User: What surface does this 86-residue minibinder cover on its target, the ATP synthase F1 complex delta/epsilon subunit N-terminal domain-containing protein from the Patescibacteria group?

Target: MAVQNTFHLVVASVGEKRFDGPAVSVTFPGTDGELTVLAHHEPFVTTLKAGTITIRGGEDGAKNIPIEGGVLEVSGNRAVVLL

Starting binder: MSLEERVEAIMRAFKKQGISPEEFARRLERYAESVMVVEPDVDYERFFKIFEKVLKKVFKGSEDKEVRREWRRVLRFLRRRWRRRR

Structure prediction before any mutation:
């Protein structure tokens, strides 16, 4: 009955996508501090520092993607990480 | 958000970091390349037009000739780098 609140997450680097799928929540290592994005978050853009992206709500529990930095863009129920 | 709005946000973040014009151009180039992986309909020509427009906007508000020359230097570095990729 209940519809799960998800958004679309893409994690891309030059030449490949590291993740492309639904998420319930994702935690990012922002340069101004750790931040968590949920479905329907207000639009924003920020920079990321070295750390780990933690993705929750996928098929096999939490997924962790280590990164050295990048850009996070959130809009339209979608988050794109540009490594 | 439109591509122009996204570029403005990124440029303001880079400007806040106080990086050199050459490093600014390098980061803008990487950003454009990463976006084109996700949005293949966007090309270097469209990015260059947007970068020129937004750099003028972001560095607007200074009467200082050195500040106005800063964004032109960024564009010059970008043109040089992109010539090599074509």
């Amino acid at each position: 009955m209940a519809v799960q609140n998800t958004f679309h997450l893409v994690v891309a680097s030059v030449g490949e996508k590291r993740f492309d799928g639904p998420a319930v929540s994702v935690t990012f290592p922002g340069t101004d501090g750790e931040l968590t994005v949920l479905a329907h978050h207000e639009p924003f853009v920020t920079t990321l520092k070295a750390g780990t992206i933690t993705i929750r709500g996928g098929e096999d529990g939490a997924k962790n993607i280590p990164i050295e930095g990048g850009v996070l863009e959130v809009s339209g129920n979608r988050a794109v990480v540009l490594l | 958000m439109s591509l122009e709005e996204r570029v403005e946000a990124i440029m303001r973040a880079f400007k806040k970091q106080g990086i050199s014009p050459e490093e600014f151009a390098r980061r803008l180039e990487r950003y454009a390349e990463s976006v084109m992986v996700v949005e293949p309909d966007v090309d270097y020509e469209r990015f260059f037009k947007i970068f020129e427009k937004v750099l003028k906007k972001v560095f607007k508000g200074s009467e200082d000739k050195e500040v106005r020359r800063e964004w032109r230097r960024v564009l010059r570095f970008l043109r040089r780098r992109w010539r090599r990729r074509r």

Model: It covers a largely hydrophobic patch of strands, including the target's V45, V71 and L82, with the acidic E73 alongside. The binder's first helix lies against V45 and V71, and its second reaches V71, L82 and the terminal L83. All structures and outcomes here are computed predictions, unchecked by experiment.

User: The binder's A13, in helix 1, only grazes the target's T47. What happens to binding with A13Q?

Model: It is predicted to improve, so this design becomes the running best. Glutamine rests against the target's T47 and hydrogen bonds to its D32, probably helping by reaching a polar edge that alanine cannot. The binder's E39 also ends up near the target's like-charged E73.

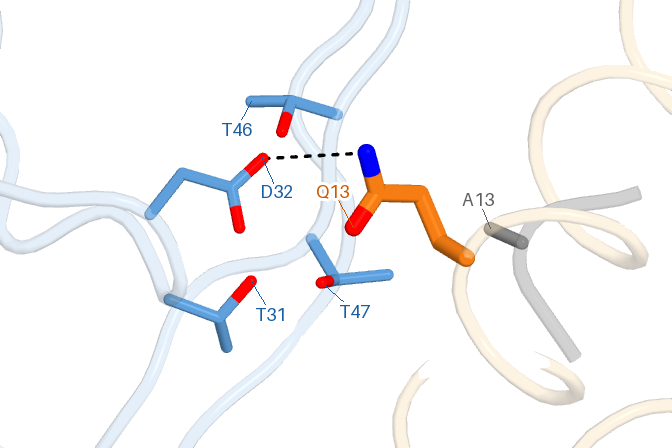
A13Q beside target T31, D32, T46 and T47, with the old side chain gray, the new one orange and target residues blue. Here and below, any dashes link polar atoms that lie close in one sampled model; the text counts only contacts that most of the models share.

User: In helix 2, the binder's E33 brushes the target's V14, V35 brushes its L82, and V37 its S13, V14 and G15. Do E33I, V35F and V37L together gain or lose affinity?

Model: They lose predicted affinity and are dropped. The new side chains pack against the target's V14, L82 and E16, respectively, but the binder's Q13 trades its hydrogen bond with target D32 for one with T46. The added bulk may shift the binder, though no single substitution can be blamed.

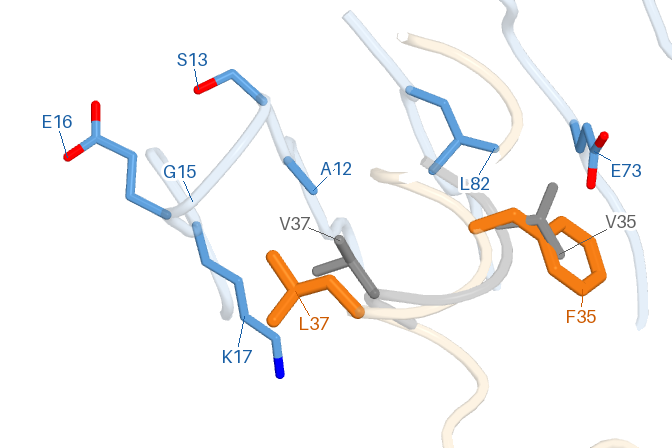
V37L and V35F with target A12, S13, G15, E16, K17, E73 and L82.

User: The binder's I10, in helix 1, contacts target V45 and V71. Its loop residue S20 has no steady partner, and R30, in helix 2, lies against target L83 and hydrogen bonds to its backbone. Do I10V, S20P and R30K make it stickier?

Model: Yes, stickier in the prediction, and all three carry forward. Valine keeps the contact with target V71, proline has no lasting contact, and lysine only skims L83. The binder's Q13 gains a hydrogen bond to target T31. Perhaps helix 1 seats better, but the credit cannot be divided.

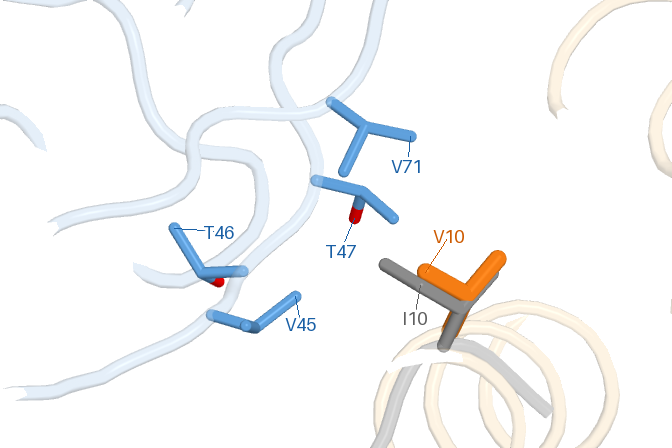
I10V with target V45, T46, T47 and V71.

User: The binder's F14, in helix 1, rests on target T47. S34, in helix 2, touches target L82 and hydrogen bonds to the L83 backbone. R73 in helix 4 and R86 at the tail have no steady partners. Is a design with F14Y, S34L, R73E and R86Q a poorer binder?

Model: No, it is predicted to be better, and becomes the running best. Tyrosine stays on target T47, while leucine spreads across S13, V14, L82 and L83. The binder's K30 now hydrogen bonds to that L83 backbone, and its E73 and Q86 remain free of the target. Leucine covering nonpolar surface is a plausible explanation, though it is not tested alone.

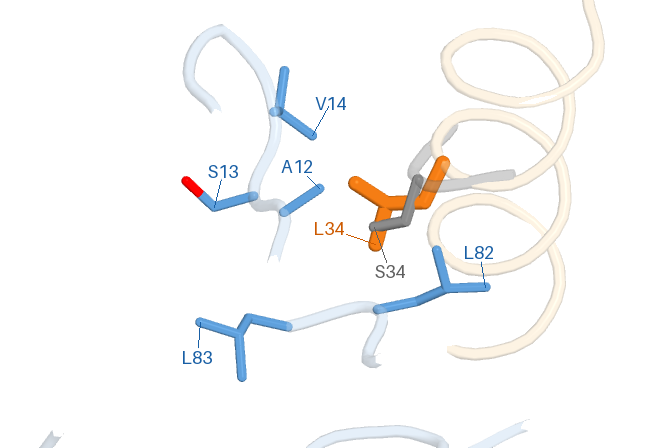
S34L with target A12, S13, V14, L82 and L83.

User: The binder's I19 sits in a loop, with no lasting target contact. Would I19V hurt binding?

Model: No real effect is predicted, and the running best stays. Valine also makes no steady contact, so losing a methyl group here probably matters little.

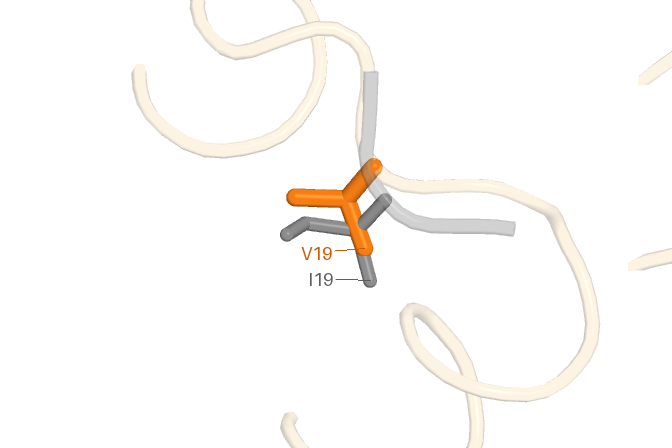
I19V, with no target residue close enough to draw.

User: The binder's R6, in helix 1, lies on target V45 and forms a salt bridge with target E73. What happens with R6H?

Model: Predicted binding gets much weaker, so R6 stays. The design has no reliable docked arrangement. Histidine is shorter and mostly uncharged, so it probably cannot replace arginine's pairing with the glutamate.

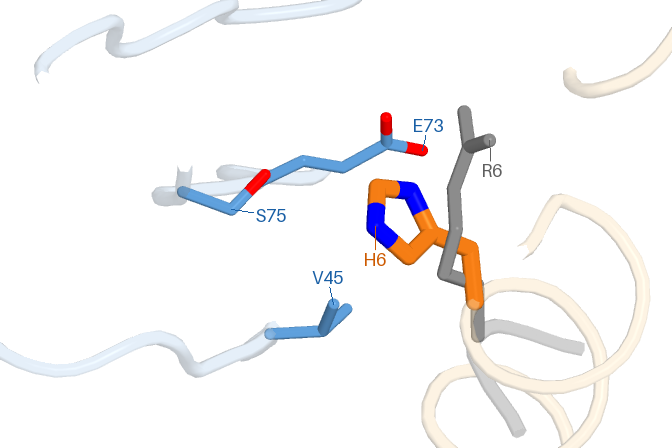
R6H with target V45, E73 and S75.

User: The binder's M36, in helix 2, has no steady target partner. Does M36G gain or lose affinity?

Model: Neither, by the prediction, and it is not kept. Glycine has no partner either, although the binder's E33 settles against target V14. The methionine seems to contribute little to the interface.

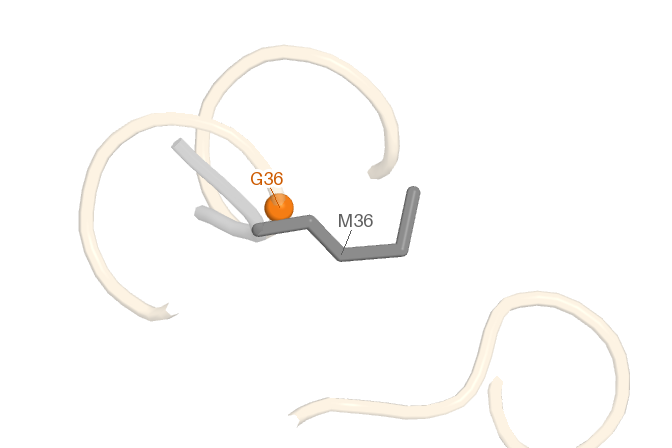
M36G, with no target residue near enough to show.

User: In helix 2, the binder's Y31 touches target V71, E73 and L82 and hydrogen bonds to that E73. L34 covers target S13, V14, L82 and L83, and V35 grazes L82. Do Y31W, L34W and V35F make it stickier?

Model: No, far less sticky in the prediction, and none is kept. W31 retains only target V71, losing the hydrogen bond. W34 meets the target's A12, V14 and L82, and F35 just brushes its E73. Three enlarged side chains may be too much for this face, with their individual shares unknown.

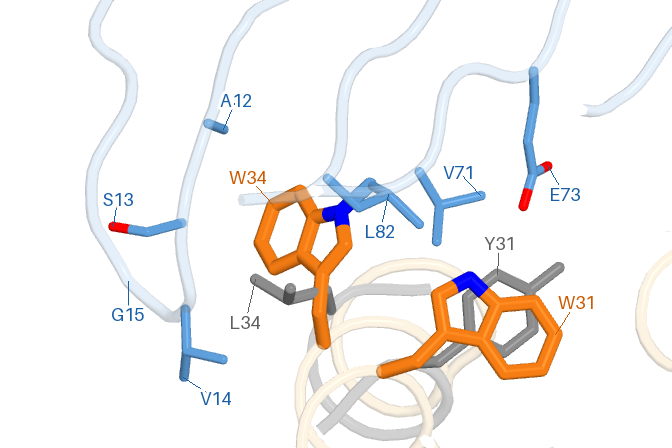
L34W and Y31W with target A12, S13, V14, G15, V71, E73 and L82.

User: The binder's R6 and Y31 both make polar contacts with target E73, and L34 covers the patch around target L82. Is a design with R6I, Y31F and L34I a poorer binder?

Model: Yes, far poorer as modelled, so it is dropped. Packing largely survives: I6 meets target V45 and E73, F31 meets V71 and L82, and I34 adds A12 to leucine's contacts. However, target E73 loses its salt bridge and hydrogen bond, and the binder's Q13 loses its bonds to target T31 and T47. Leaving the carboxylate without those partners is a likely cost, though the substitutions are not separated.

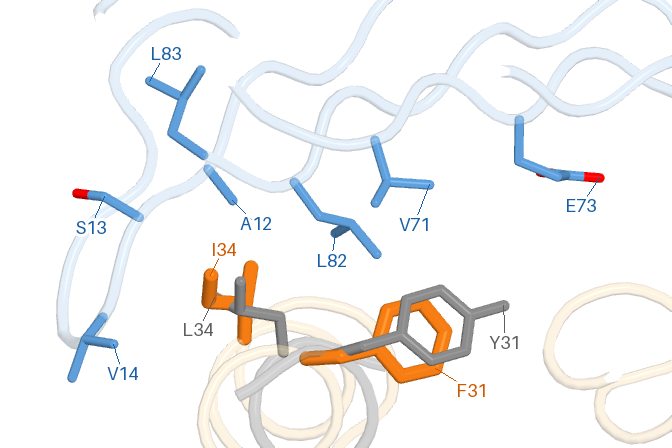
L34I and Y31F with target A12, S13, V14, V71, E73, L82 and L83.

User: The binder's M1 lies across target P43, F44 and V45. Its A9 and V10, in helix 1, touch target V45 and V71 respectively, and K30 bonds to the target's L83 backbone. Would M1L, A9M, V10F and K30I hurt?

Model: Yes, they are predicted to hurt greatly and are discarded. No dependable placement emerges, so there are no new contacts to read. Larger residues at 9 and 10 may crowd the interface, and isoleucine's side chain cannot hydrogen bond, but the cause is unresolved.

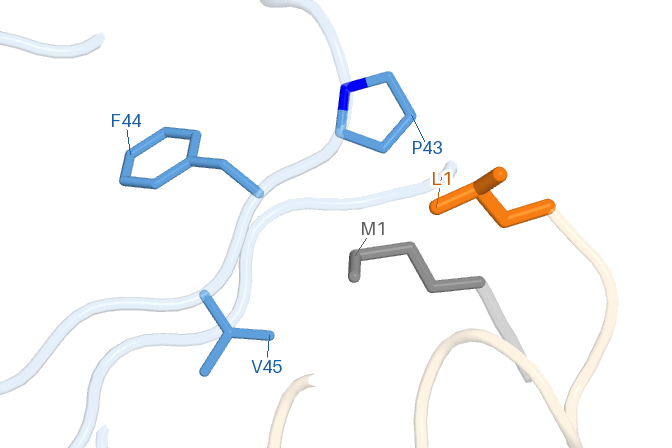
M1L with target P43, F44 and V45.

User: In helix 1, the binder's A9 touches target V45 and Q17 hydrogen bonds to target T47. In helix 2, E33 and V35 graze target V14 and L82. What happens with A9K, Q17L, E33D and V35I?

Model: Predicted binding weakens sharply, and the running best stays. The binder's position is too uncertain to assign contacts. Lysine brings bulk and charge to a nonpolar spot, and leucine lacks glutamine's amide; either could contribute, as could the other substitutions.

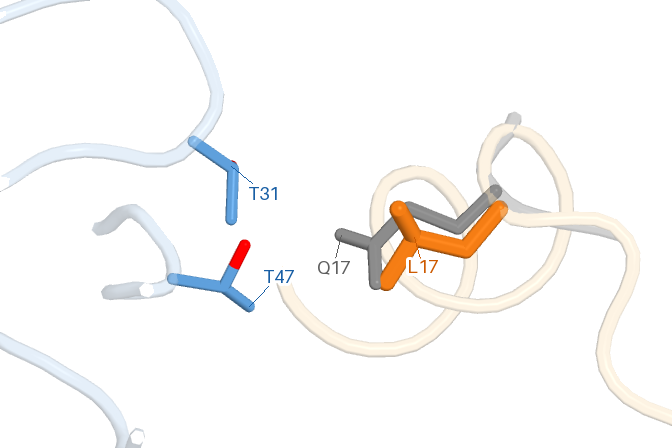
Q17L near target T31 and T47, with the variant laid onto the earlier design's pose.

User: The binder's V10 sits against target V71. Does V10R alone gain or lose affinity?

Model: It loses a great deal of predicted affinity and is dropped. There is no trustworthy bound structure. Isoleucine and valine both fit here, so a long, charged side chain probably conflicts with a snug hydrophobic site.

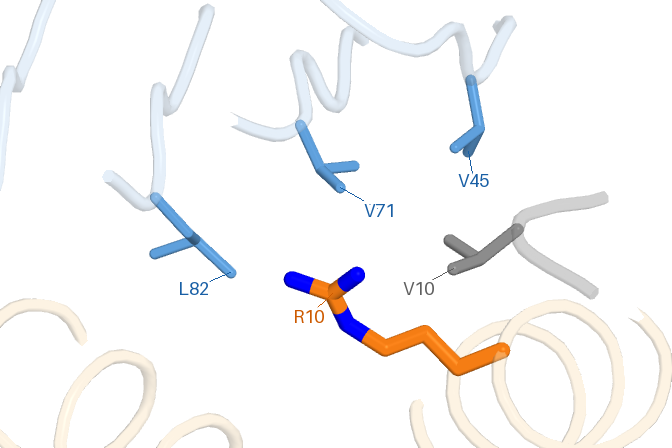
V10R with target V45, V71 and L82.

User: The binder's M1, ahead of helix 1, covers target P43, F44 and V45. Does M1F make it stickier?

Model: No, it is predicted to be less sticky, so methionine stays. Phenylalanine touches the same residues, so the contacts do not explain the loss. A flexible chain may simply fit better than a ring.

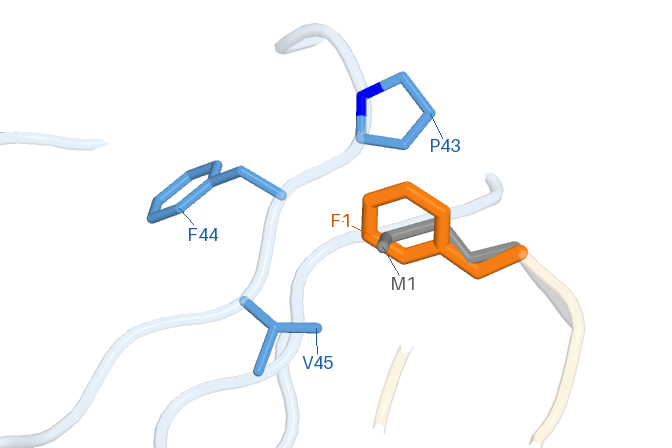
M1F with target P43, F44 and V45.

User: The binder's V35 makes only glancing contact with target L82. Is V35I, by itself, a poorer binder?

Model: Yes, poorer in the prediction, and it is not kept. Isoleucine packs more fully on target L82, yet that brings no benefit. Both designs with phenylalanine here also fare worse, so room may be limited, although those carry other substitutions.

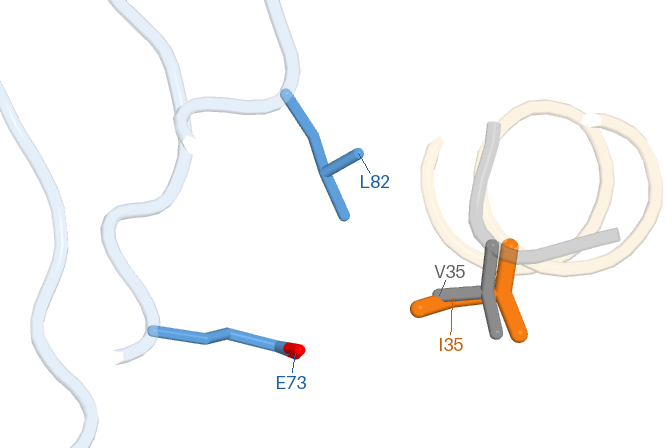
V35I with target E73 and L82.

User: The binder's Q13 hydrogen bonds to target T31, D32 and T47, and rests against T47. Would Q13H hurt?

Model: No, predicted binding is about the same, and glutamine stays. Histidine hydrogen bonds to the target's V45 backbone and lies against its T46 and T47. This polar edge apparently accepts more than one arrangement of hydrogen bonds.

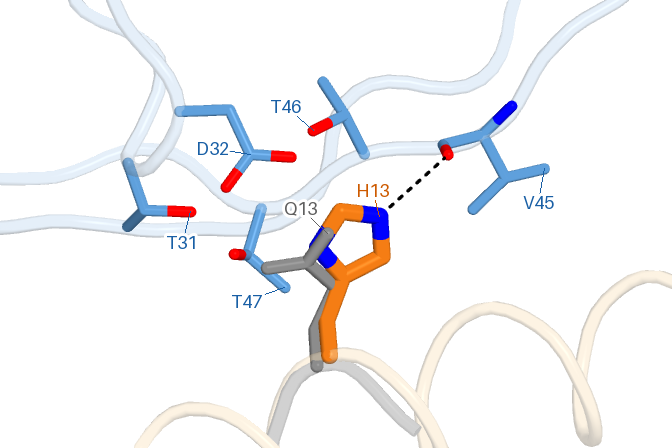
Q13H with target T31, D32, V45, T46 and T47.

User: The binder's Q13 bonds to that same edge, and Y31 to target E73. E33 brushes target V14, and L34 covers the patch around target L82. What happens with Q13V, Y31R, E33V and L34W?

Model: Binding is predicted to get far weaker, and none carries forward. No convincing complex emerges. Valine at 13 gives up side-chain hydrogen bonding, arginine puts charge beside hydrophobic residues, and tryptophan adds bulk. Any of these might be responsible.

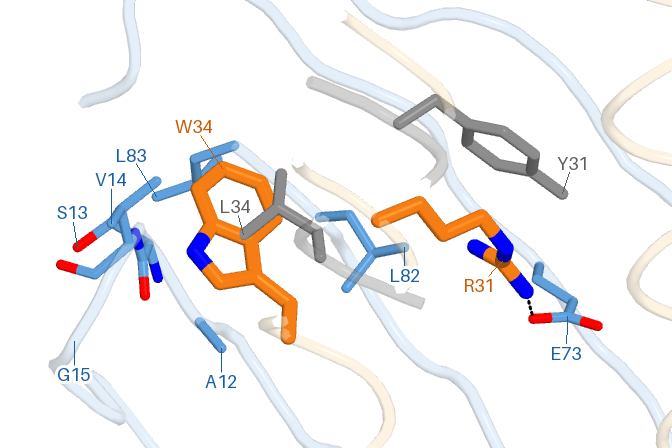
L34W and Y31R with target A12, S13, V14, G15, E73, L82 and L83.

User: The binder's Q17, in helix 1, hydrogen bonds to target T47. Does Q17R gain or lose affinity?

Model: It loses predicted affinity, so glutamine stays. Arginine lies against target T31 instead, and the lost hydrogen bond to T47 probably accounts for the decline.

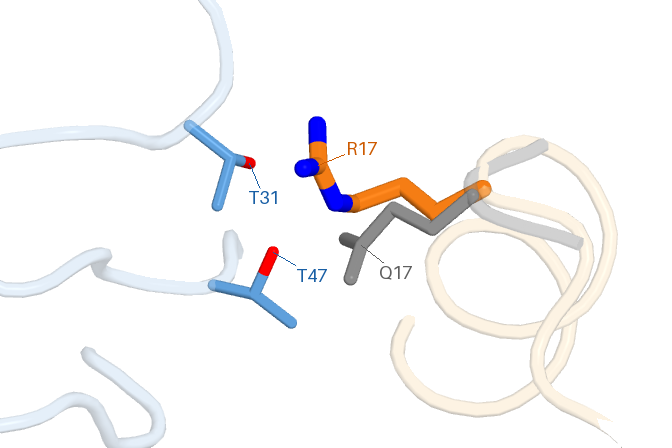
Q17R with target T31 and T47.

User: Which design is best overall?

Model: The one carrying I10V, A13Q, F14Y, S20P, R30K, S34L, R73E and R86Q. It is predicted to bind far better than the start, with a confidently modelled interface.

Final binder: MSLEERVEAVMRQYKKQGIPPEEFARRLEKYAELVMVVEPDVDYERFFKIFEKVLKKVFKGSEDKEVRREWREVLRFLRRRWRRRQ

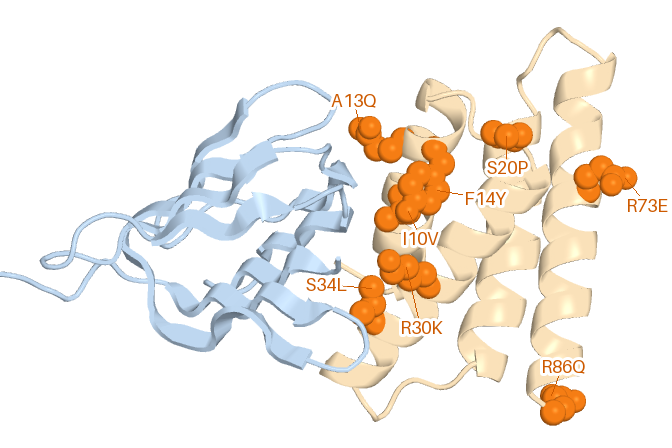
The final complex, with the target pale blue, the binder pale orange and side chains that differ from the start as orange spheres.

User: What does this target want from a binder?

Model: The predictions favor closely fitted nonpolar contacts bordered by polar partners. On the binder, that means methionine at 1, small residues at 9 and 10 over target V45 and V71, and leucine at 34 over target V14, L82 and L83. They favor arginine at 6 and tyrosine at 31 to engage target E73, although only the arginine is tested alone.

At the target's T31, D32 and T47 edge, they favor glutamine or histidine at binder position 13 and glutamine at 17. The binder's Y14 on target T47, K16 paired with target D32, and K30 on the target's L83 backbone complete the interface, with their separate contributions unknown. Binder positions 19 and 36 tolerate the smaller residues tried.

The predictions argue against charge at binder position 10, an aromatic ring at 1, extra bulk at 35, and stripping polar partners from target E73 or T47.